Engineer: The target is a ThuA-like domain-containing protein from the Terrabacteria group: MSTIMKILLISGGNHPFEKTTPILEKLFYENQKKVKVTESAKELESKNFDFDLIVLNTLRQKSYKNDFTNNQQKGLKKLISEGVGLVSIHIAAASCPDWKEMKIITGGGWVTNGKSWHPPIGWFKVKINDKNHPIVEGVTEFWTYDECYCDLDYKDNNHTFISGSVDNKIMPIGWSSKYGKGIVSNISLGHSDTGQNHPMFQKLILNSLNFVYKK

The starting design is a 90-residue minibinder: GLSEEEKEEKDEKRKERQRFYALGVFAELVRKLLPKYSEEEVEERAEEIVDEVYDLMEEEEVDTSDSKKYIKALMKFAEEKGKELKEEAQ

Folding the sequences together gives this model.
């Protein structure tokens, strides 16, 4: 009997998630994935966690009254370390600014009030760092209209698969990593519906699901 | 201010980026809906569709120098072309 991949898609925050989350939900449904969308994220502390992987299309902040509680942080850490896969999209790794474990789980991300920056939303080229990485299968160098995150915090042990190219600078914006038994993909593209409708973005996301999925 | 040559070069580079984006959109749409097409046939069909969509944008007077308006129109026409391609596949 075949097993259908079950995805917990965590959404919400101070970004246009009302426009991007439906795109992801439709993409997953059309590719035979079972998806549950949540803004409360109560599932992170459930005794009966029944999902194969978590997708973060969210920004969690105390100022927006949607930060993860201590129990949810403990739940996320436990679930990923025990083998639940994680796909972190765009700004998600800036969540929980007072909880430094967040960026350890994702392998890095945006540094609020620090070195990270981006030009205004606009055109930039995405380059492939490692054509043999499973996440970039079927993905070629492409132009996108999006926010190109620059000077992200990321770990030396990350396996970078894509970079942004702005004004002759090449910056890692997508990588895979591990956290305990969990496999993690971070893709710092997809600020809005424009970026998330791009076919190469969607292929990176689908490849990420397969990559982080444990059977 | 920019010289006239610099303005023309900037416009041409924007048009290149826009066309590359559009070709990607329609090539993936063709691959999905016409899975028997070879990669050469996908590329040729995508080129045809991009040209058709650009004609429609001109008819509707879409301001393609505004990237947000360009992309909004492109996504609208991608939905319409998807319906046409589904009929072609039957």
């Amino acid at each position: 009997m075949s097993t259908i991949m079950k995805i917990l898609l965590i959404s919400g925050g101070n970004h246009p998630f009302e426009k991007t989350t439906p795109i992801l939900e439709k993409l997953f449904y059309e590719n035979q994935k079972k998806v549950k969308v949540t803004e409360s994220a109560k599932e992170l502390e459930s005794k009966n966690f029944d999902f194969d992987l978590i997708v973060l299309n969210t920004l969690r902040q105390k100022s927006y009254k949607n930060d993860f509680t201590n129990n949810q942080q403990k739940g996320l850490k436990k679930l990923i370390s025990e083998g639940v896969g994680l796909v972190s999209i765009h700004i998600a790794a800036a969540s929980c600014p007072d909880w430094k474990e967040m960026k350890i789980i994702t392998g890095g991300g945006w540094v609020t009030n620090g070195k990270s920056w981006h030009p205004p939303i606009g055109w930039f080229k995405v380059k492939i760092n490692d054509k043999n990485h499973p996440i970039v299968e079927g993905v070629t160098e492409f132009w996108t209209y999006d926010e190109c995150y620059c000077d992200l915090d990321y770990k030396d042990n990350n396996h970078t698969f894509i970079s942004g190219s702005v004004d002759n600078k090449i910056m890692p914006i997508g990588w895979s990593s591990k956290y305990g038994k969990g496999i993690v993909s971070n893709i710092s593209l997809g600020h809005s519906d424009t970026g998330q409708n791009h076919p190469m973005f969607q292929k990176l996301i689908l490849n990420s699901l397969n990559f982080v999925y444990k059977k | 201010g920019l010289s006239e040559e610099e303005k023309e070069e900037k416009d041409e580079k924007r048009k290149e980026r826009q066309r590359f984006y559009a070709l990607g959109v329609f090539a993936e749409l063709v691959r999905k809906l016409l899975p028997k097409y070879s990669e050469e046939e996908v590329e040729e069909r995508a080129e045809e569709i991009v040209d058709e969509v650009y004609d429609l944008m001109e008819e509707e007077e879409v301001d393609t120098s505004d990237s947000k308006k360009y992309i909004k129109a492109l996504m609208k026409f991608a939905e319409e072309k998807g319906k046409e391609l589904k009929e072609e596949a039957q």

Where do they meet?

Analyst: The site spans a strand surface with the target's W123, W143, T144 and Y145, and a neighbouring stretch from T194 to K203. The binder's helix 1 crosses both, using R17, Q18, F20, Y21, V25 and E28, while helix 3 adds S67, K68, I71 and M75. Nothing here has been made or tested: structures and outcomes alike are computed.

Engineer: Call the best design so far the template, and compare each edit with it. What does I71M do?

Analyst: It is predicted to weaken binding greatly. I71 lies against the target's W123, Y145 and T194, whereas the methionine design has no reliable pose. A compact, branched side chain may fit there better than a long, flexible one.

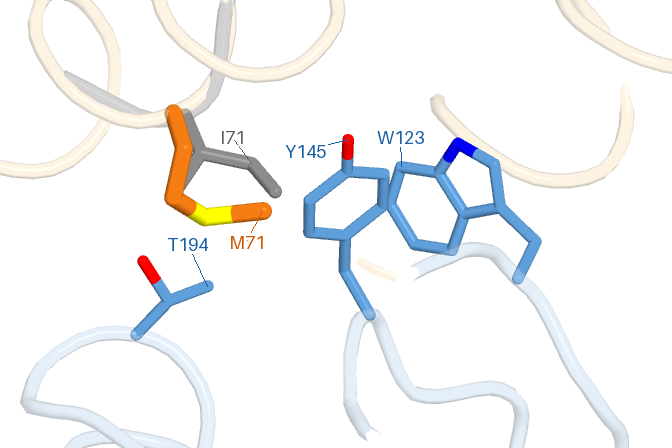
I71M laid onto the template's pose near target W123, Y145 and T194, with the old side chain gray, the new one orange and target residues blue. Each close-up shows one of several predicted models, with close polar atoms joined by dashes; the discussion ignores those that don't recur across predictions.

Engineer: And R17A, on helix 1?

Analyst: The modelled interaction gets much stronger, and this design becomes the template. Alanine touches the target's W123 and W143, just as arginine does. Perhaps it avoids the cost of confining a flexible, charged chain there, though the contacts alone don't explain the gain.

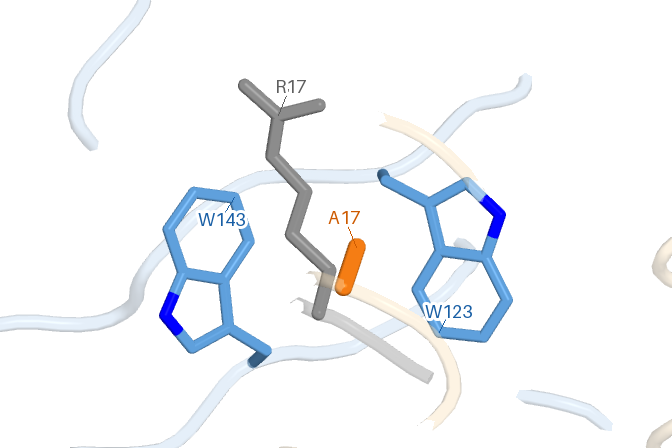
R17A beside target W123 and W143.

Engineer: What about R14L, a turn earlier?

Analyst: That is predicted to impair binding. Arginine only grazes the target's W123; leucine rests against it, and the binder's Y70 joins in. The added contact leaves the loss unexplained, and R14 stays.

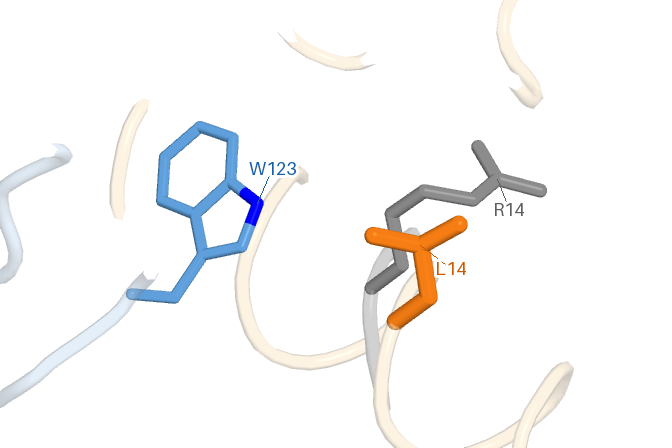
R14L next to target W123.

Engineer: How does A17Y compare?

Analyst: It is predicted to be neutral, so the template keeps alanine. Tyrosine meets the same target tryptophans, while the binder's Y21 gains a hydrogen bond to the backbone of H198 and loses touch with T144. Evidently position 17 need not be small.

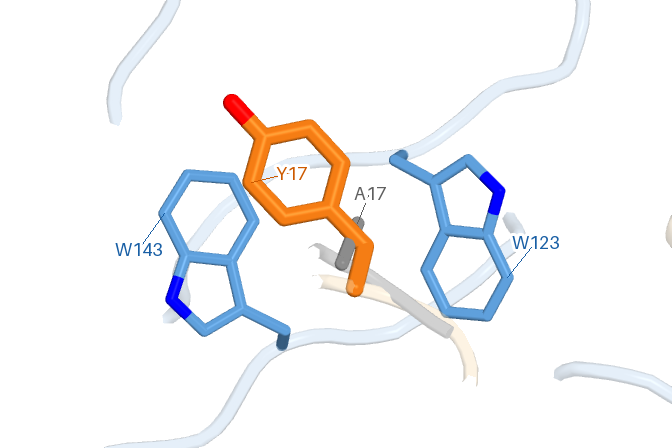
A17Y with target W123 and W143.

Engineer: What happens with Y21W?

Analyst: Affinity is expected to fall sharply. Y21 contacts the target's W123, T144 and H198 and hydrogen-bonds to the T194 backbone. Tryptophan keeps W123 and H198 but loses the rest, and the binder's E28 leaves M200. Tyrosine's shape and hydroxyl probably both matter.

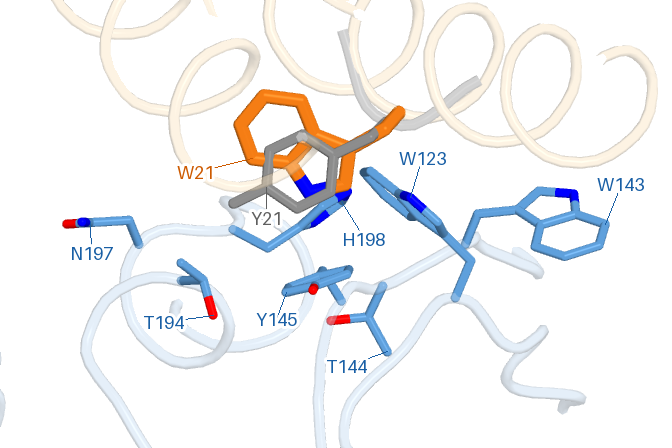
Y21W among target W123, W143, T144, Y145, T194, N197 and H198.

Engineer: And reversing a charge on helix 3 with K68E?

Analyst: The modelled interaction hardly changes, and lysine stays. Either side chain leans on the target's Y145, which suggests that this contact depends little on charge.

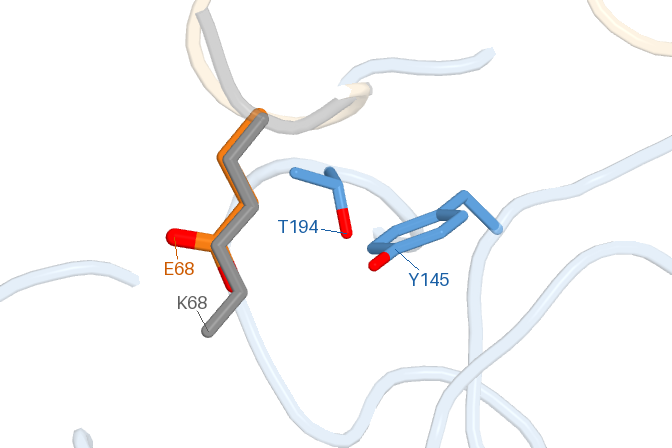
K68E near target Y145 and T194.

Engineer: What does Y21K give?

Analyst: It is predicted to be strongly deleterious, with no dependable pose. Lysine can donate hydrogen bonds, but presumably cannot replace a flat ring among the target's W123, T144 and H198.

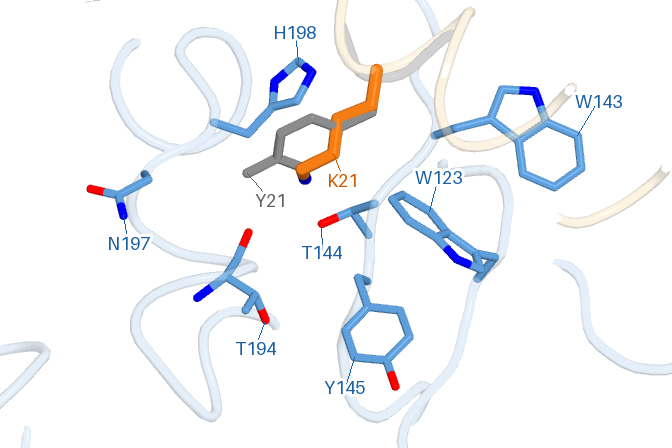
Y21K laid onto the template's pose, with target W123, W143, T144, Y145, T194, N197 and H198.

Engineer: Further along helix 1, what about V25A?

Analyst: The modelled interaction gets far weaker. Valine sits against the target's P199, and with alanine the binder's placement becomes uncertain. A lone methyl group may be too short to cover the proline's nonpolar ring.

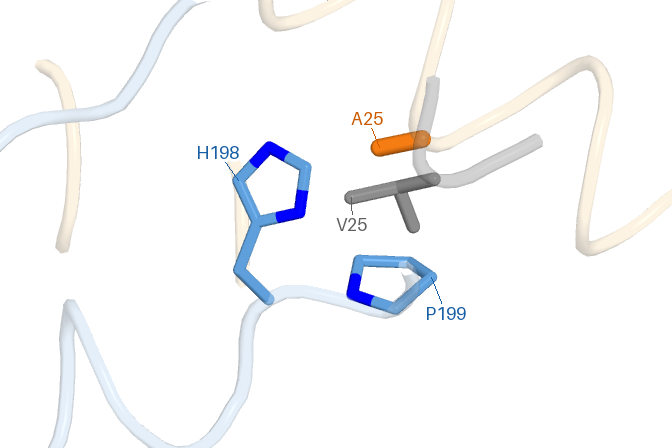
V25A beside target H198 and P199.

Engineer: How does E28R fare?

Analyst: It is predicted to impair binding severely. Glutamate touches the target's P199 and M200 and forms a salt bridge with K203. Arginine keeps P199 but hydrogen-bonds to Q202 and the N197 backbone in a shifted pose. The binder's K32 pairs with the target's E30, yet F20 loses W143 and Y21 loses T144. Placing a positive charge near K203 plausibly drives this shift.

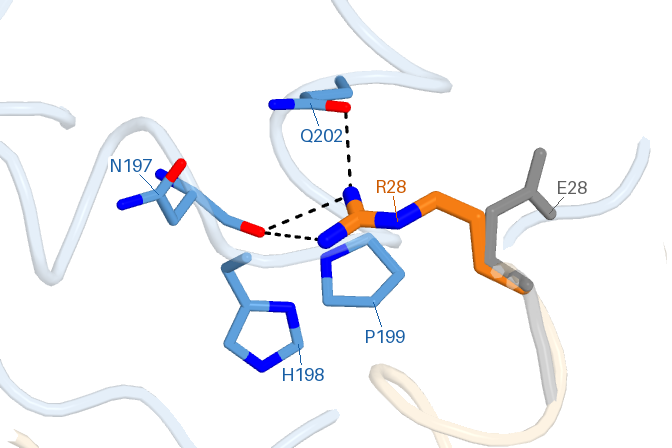
E28R with the old binder laid onto the new pose, showing target N197, H198, P199 and Q202.

Engineer: What is the effect of V25W?

Analyst: Predicted binding is about the same, so valine remains. Tryptophan extends from the target's P199 to N197 and H198. The binder's Y21 gains a backbone hydrogen bond to H198, and Y70 reaches W123. There seems to be room for bulk, but no net reward.

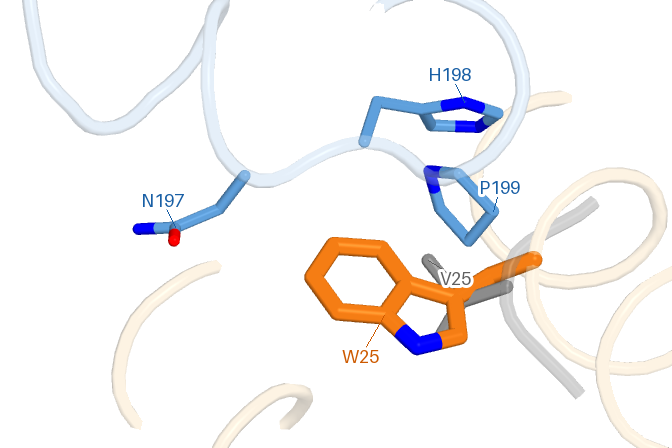
V25W with target N197, H198 and P199.

Engineer: And F20W, also on helix 1?

Analyst: That is expected to reduce affinity. Both rings lie against the target's W143, so the larger one finds no new partner, and the contacts don't reveal why it does worse.

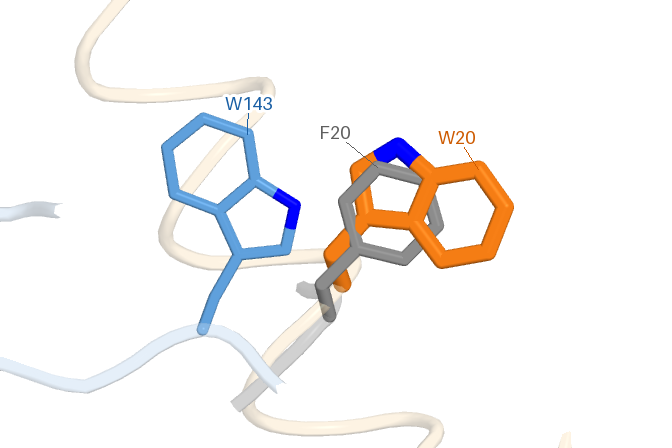
F20W beside target W143.

Engineer: What comes of A17L?

Analyst: The modelled interaction weakens. The binder adopts a different pose, with leucine on the target's N197 instead of W123 and W143. Since tyrosine is tolerated, the trouble may be leucine's branched shape rather than its size.

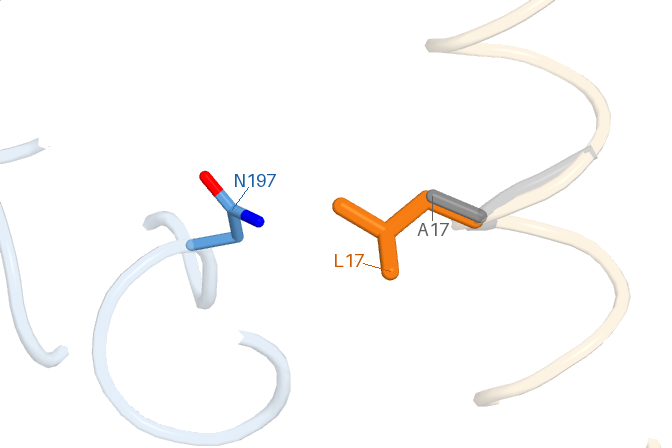
A17L with the old binder laid onto the new pose, near target N197.

Engineer: What about K68H?

Analyst: It is predicted to leave binding essentially unchanged, and the template stands. Histidine touches the target's T194 in place of Y145, further suggesting that position 68 is permissive.

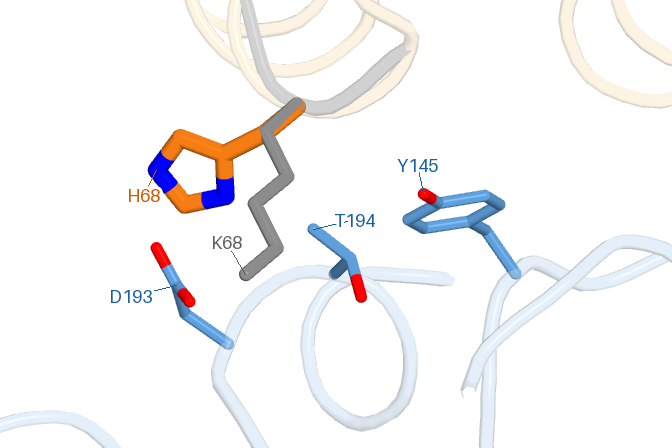
K68H near target Y145, D193 and T194.

Engineer: And E28A?

Analyst: This edit is predicted to weaken binding, though less than arginine does. Alanine retains the target's P199 but gives up M200 and the K203 salt bridge. Together, the variants suggest that removing the acid is costly and reversing its charge costlier.

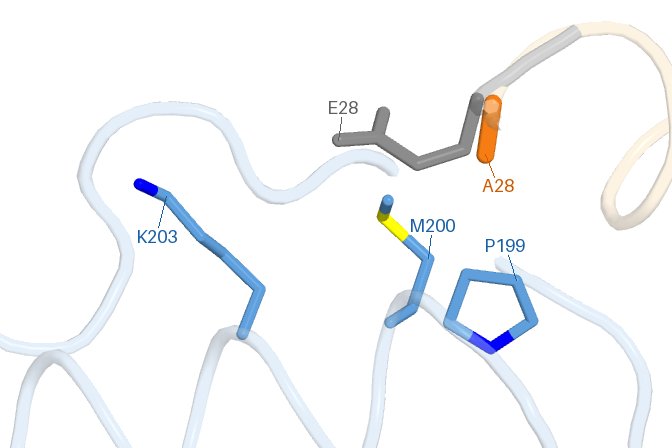
E28A with target P199, M200 and K203.

Engineer: How does V25Y turn out?

Analyst: It is expected to lower affinity. Like valine, tyrosine contacts only the target's P199. It may bring bulk without the wider contact that compensates in tryptophan's case.

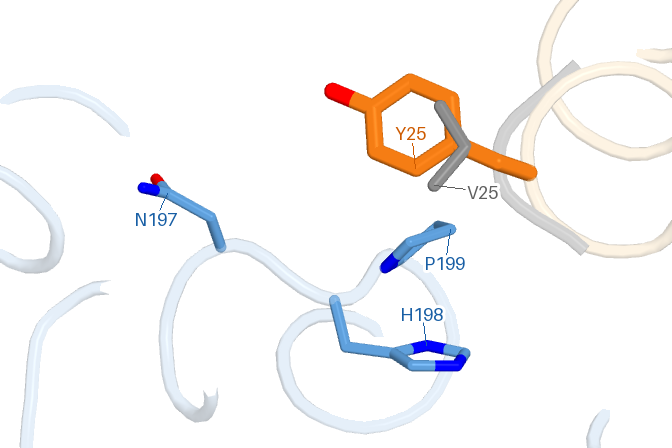
V25Y near target N197, H198 and P199.

Engineer: Back on helix 3, what does I71H do?

Analyst: The modelled interaction becomes much weaker, and no trustworthy pose emerges. Histidine's polar ring seems a poor substitute for isoleucine against the target's W123, Y145 and T194. As nonpolar methionine also fares badly, shape probably counts too.

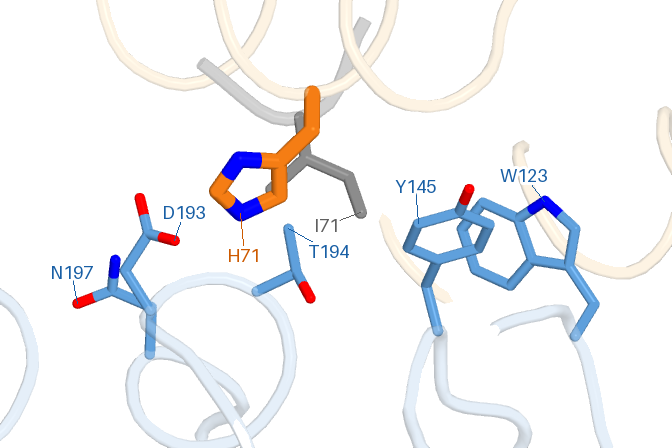
I71H among target W123, Y145, D193, T194 and N197.

Engineer: What about G24D, on helix 1?

Analyst: It is predicted to improve binding, and joins R17A in the template. Glycine merely brushes the target's H198 and P199, whereas aspartate sits against H198 and hydrogen-bonds to it. The binder's Y21 also gains a hydrogen bond to the H198 backbone, and K68 reaches I121. That Y21 bond appears in neutral designs too, so pairing a carboxylate with the histidine is the likelier reason.

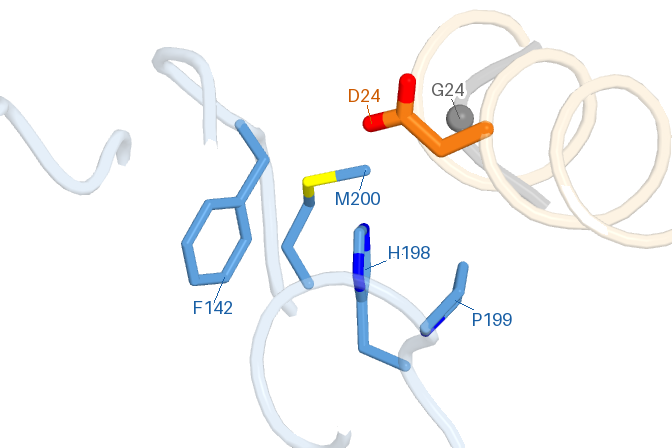
G24D with target F142, H198, P199 and M200.

Engineer: And Y21P?

Analyst: That is predicted to be highly deleterious, leaving the pose unresolved. Proline offers neither the aromatic ring nor the hydroxyl with which Y21 engages the target around W123, T194 and H198, and it may also distort helix 1.

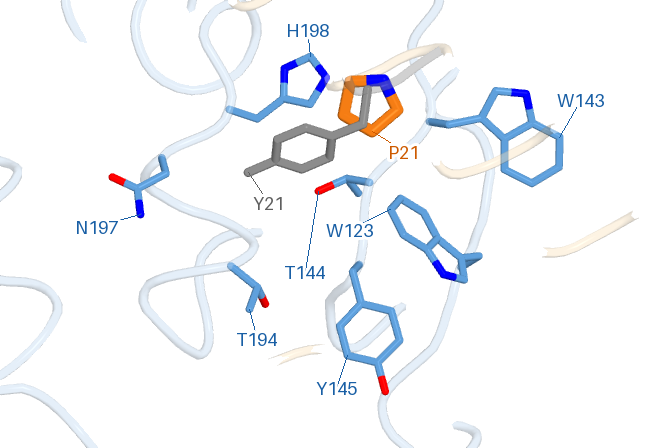
Y21P laid onto the template's pose, with target W123, W143, T144, Y145, T194, N197 and H198.

Engineer: Which design is best overall?

Analyst: The one carrying R17A and G24D, which has a confidently modelled interface and is predicted to bind much more strongly than the start: GLSEEEKEEKDEKRKEAQRFYALDVFAELVRKLLPKYSEEEVEERAEEIVDEVYDLMEEEEVDTSDSKKYIKALMKFAEEKGKELKEEAQ

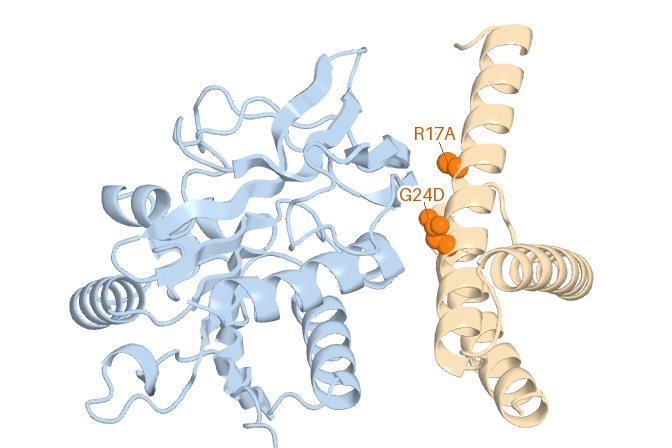
The final complex, with the target pale blue, the binder pale orange and the side chains that differ from the start as orange spheres.

Engineer: So what does this target want from a binder?

Analyst: The predictions favor tyrosine at binder position 21, lying on the target's W123 and hydrogen-bonding to the backbones of T194 and H198, and isoleucine at 71, against W123, Y145 and T194. Neither tolerates any replacement tried. Around them, they favor phenylalanine at 20 on W143, valine at 25 on P199, and alanine at 17 by the tryptophans, although tryptophan at 25 or tyrosine at 17 does about as well. Acidic side chains suit position 24, facing H198, and position 28, facing K203, while 68 is forgiving.

They argue against arginine at 17, leucine at 14 or 17, tryptophan at 20, alanine or tyrosine at 25, and removing or reversing the charge at 28. Extra bulk or contact alone brings no predicted gain; matching the target's local shape and charge appears to matter more.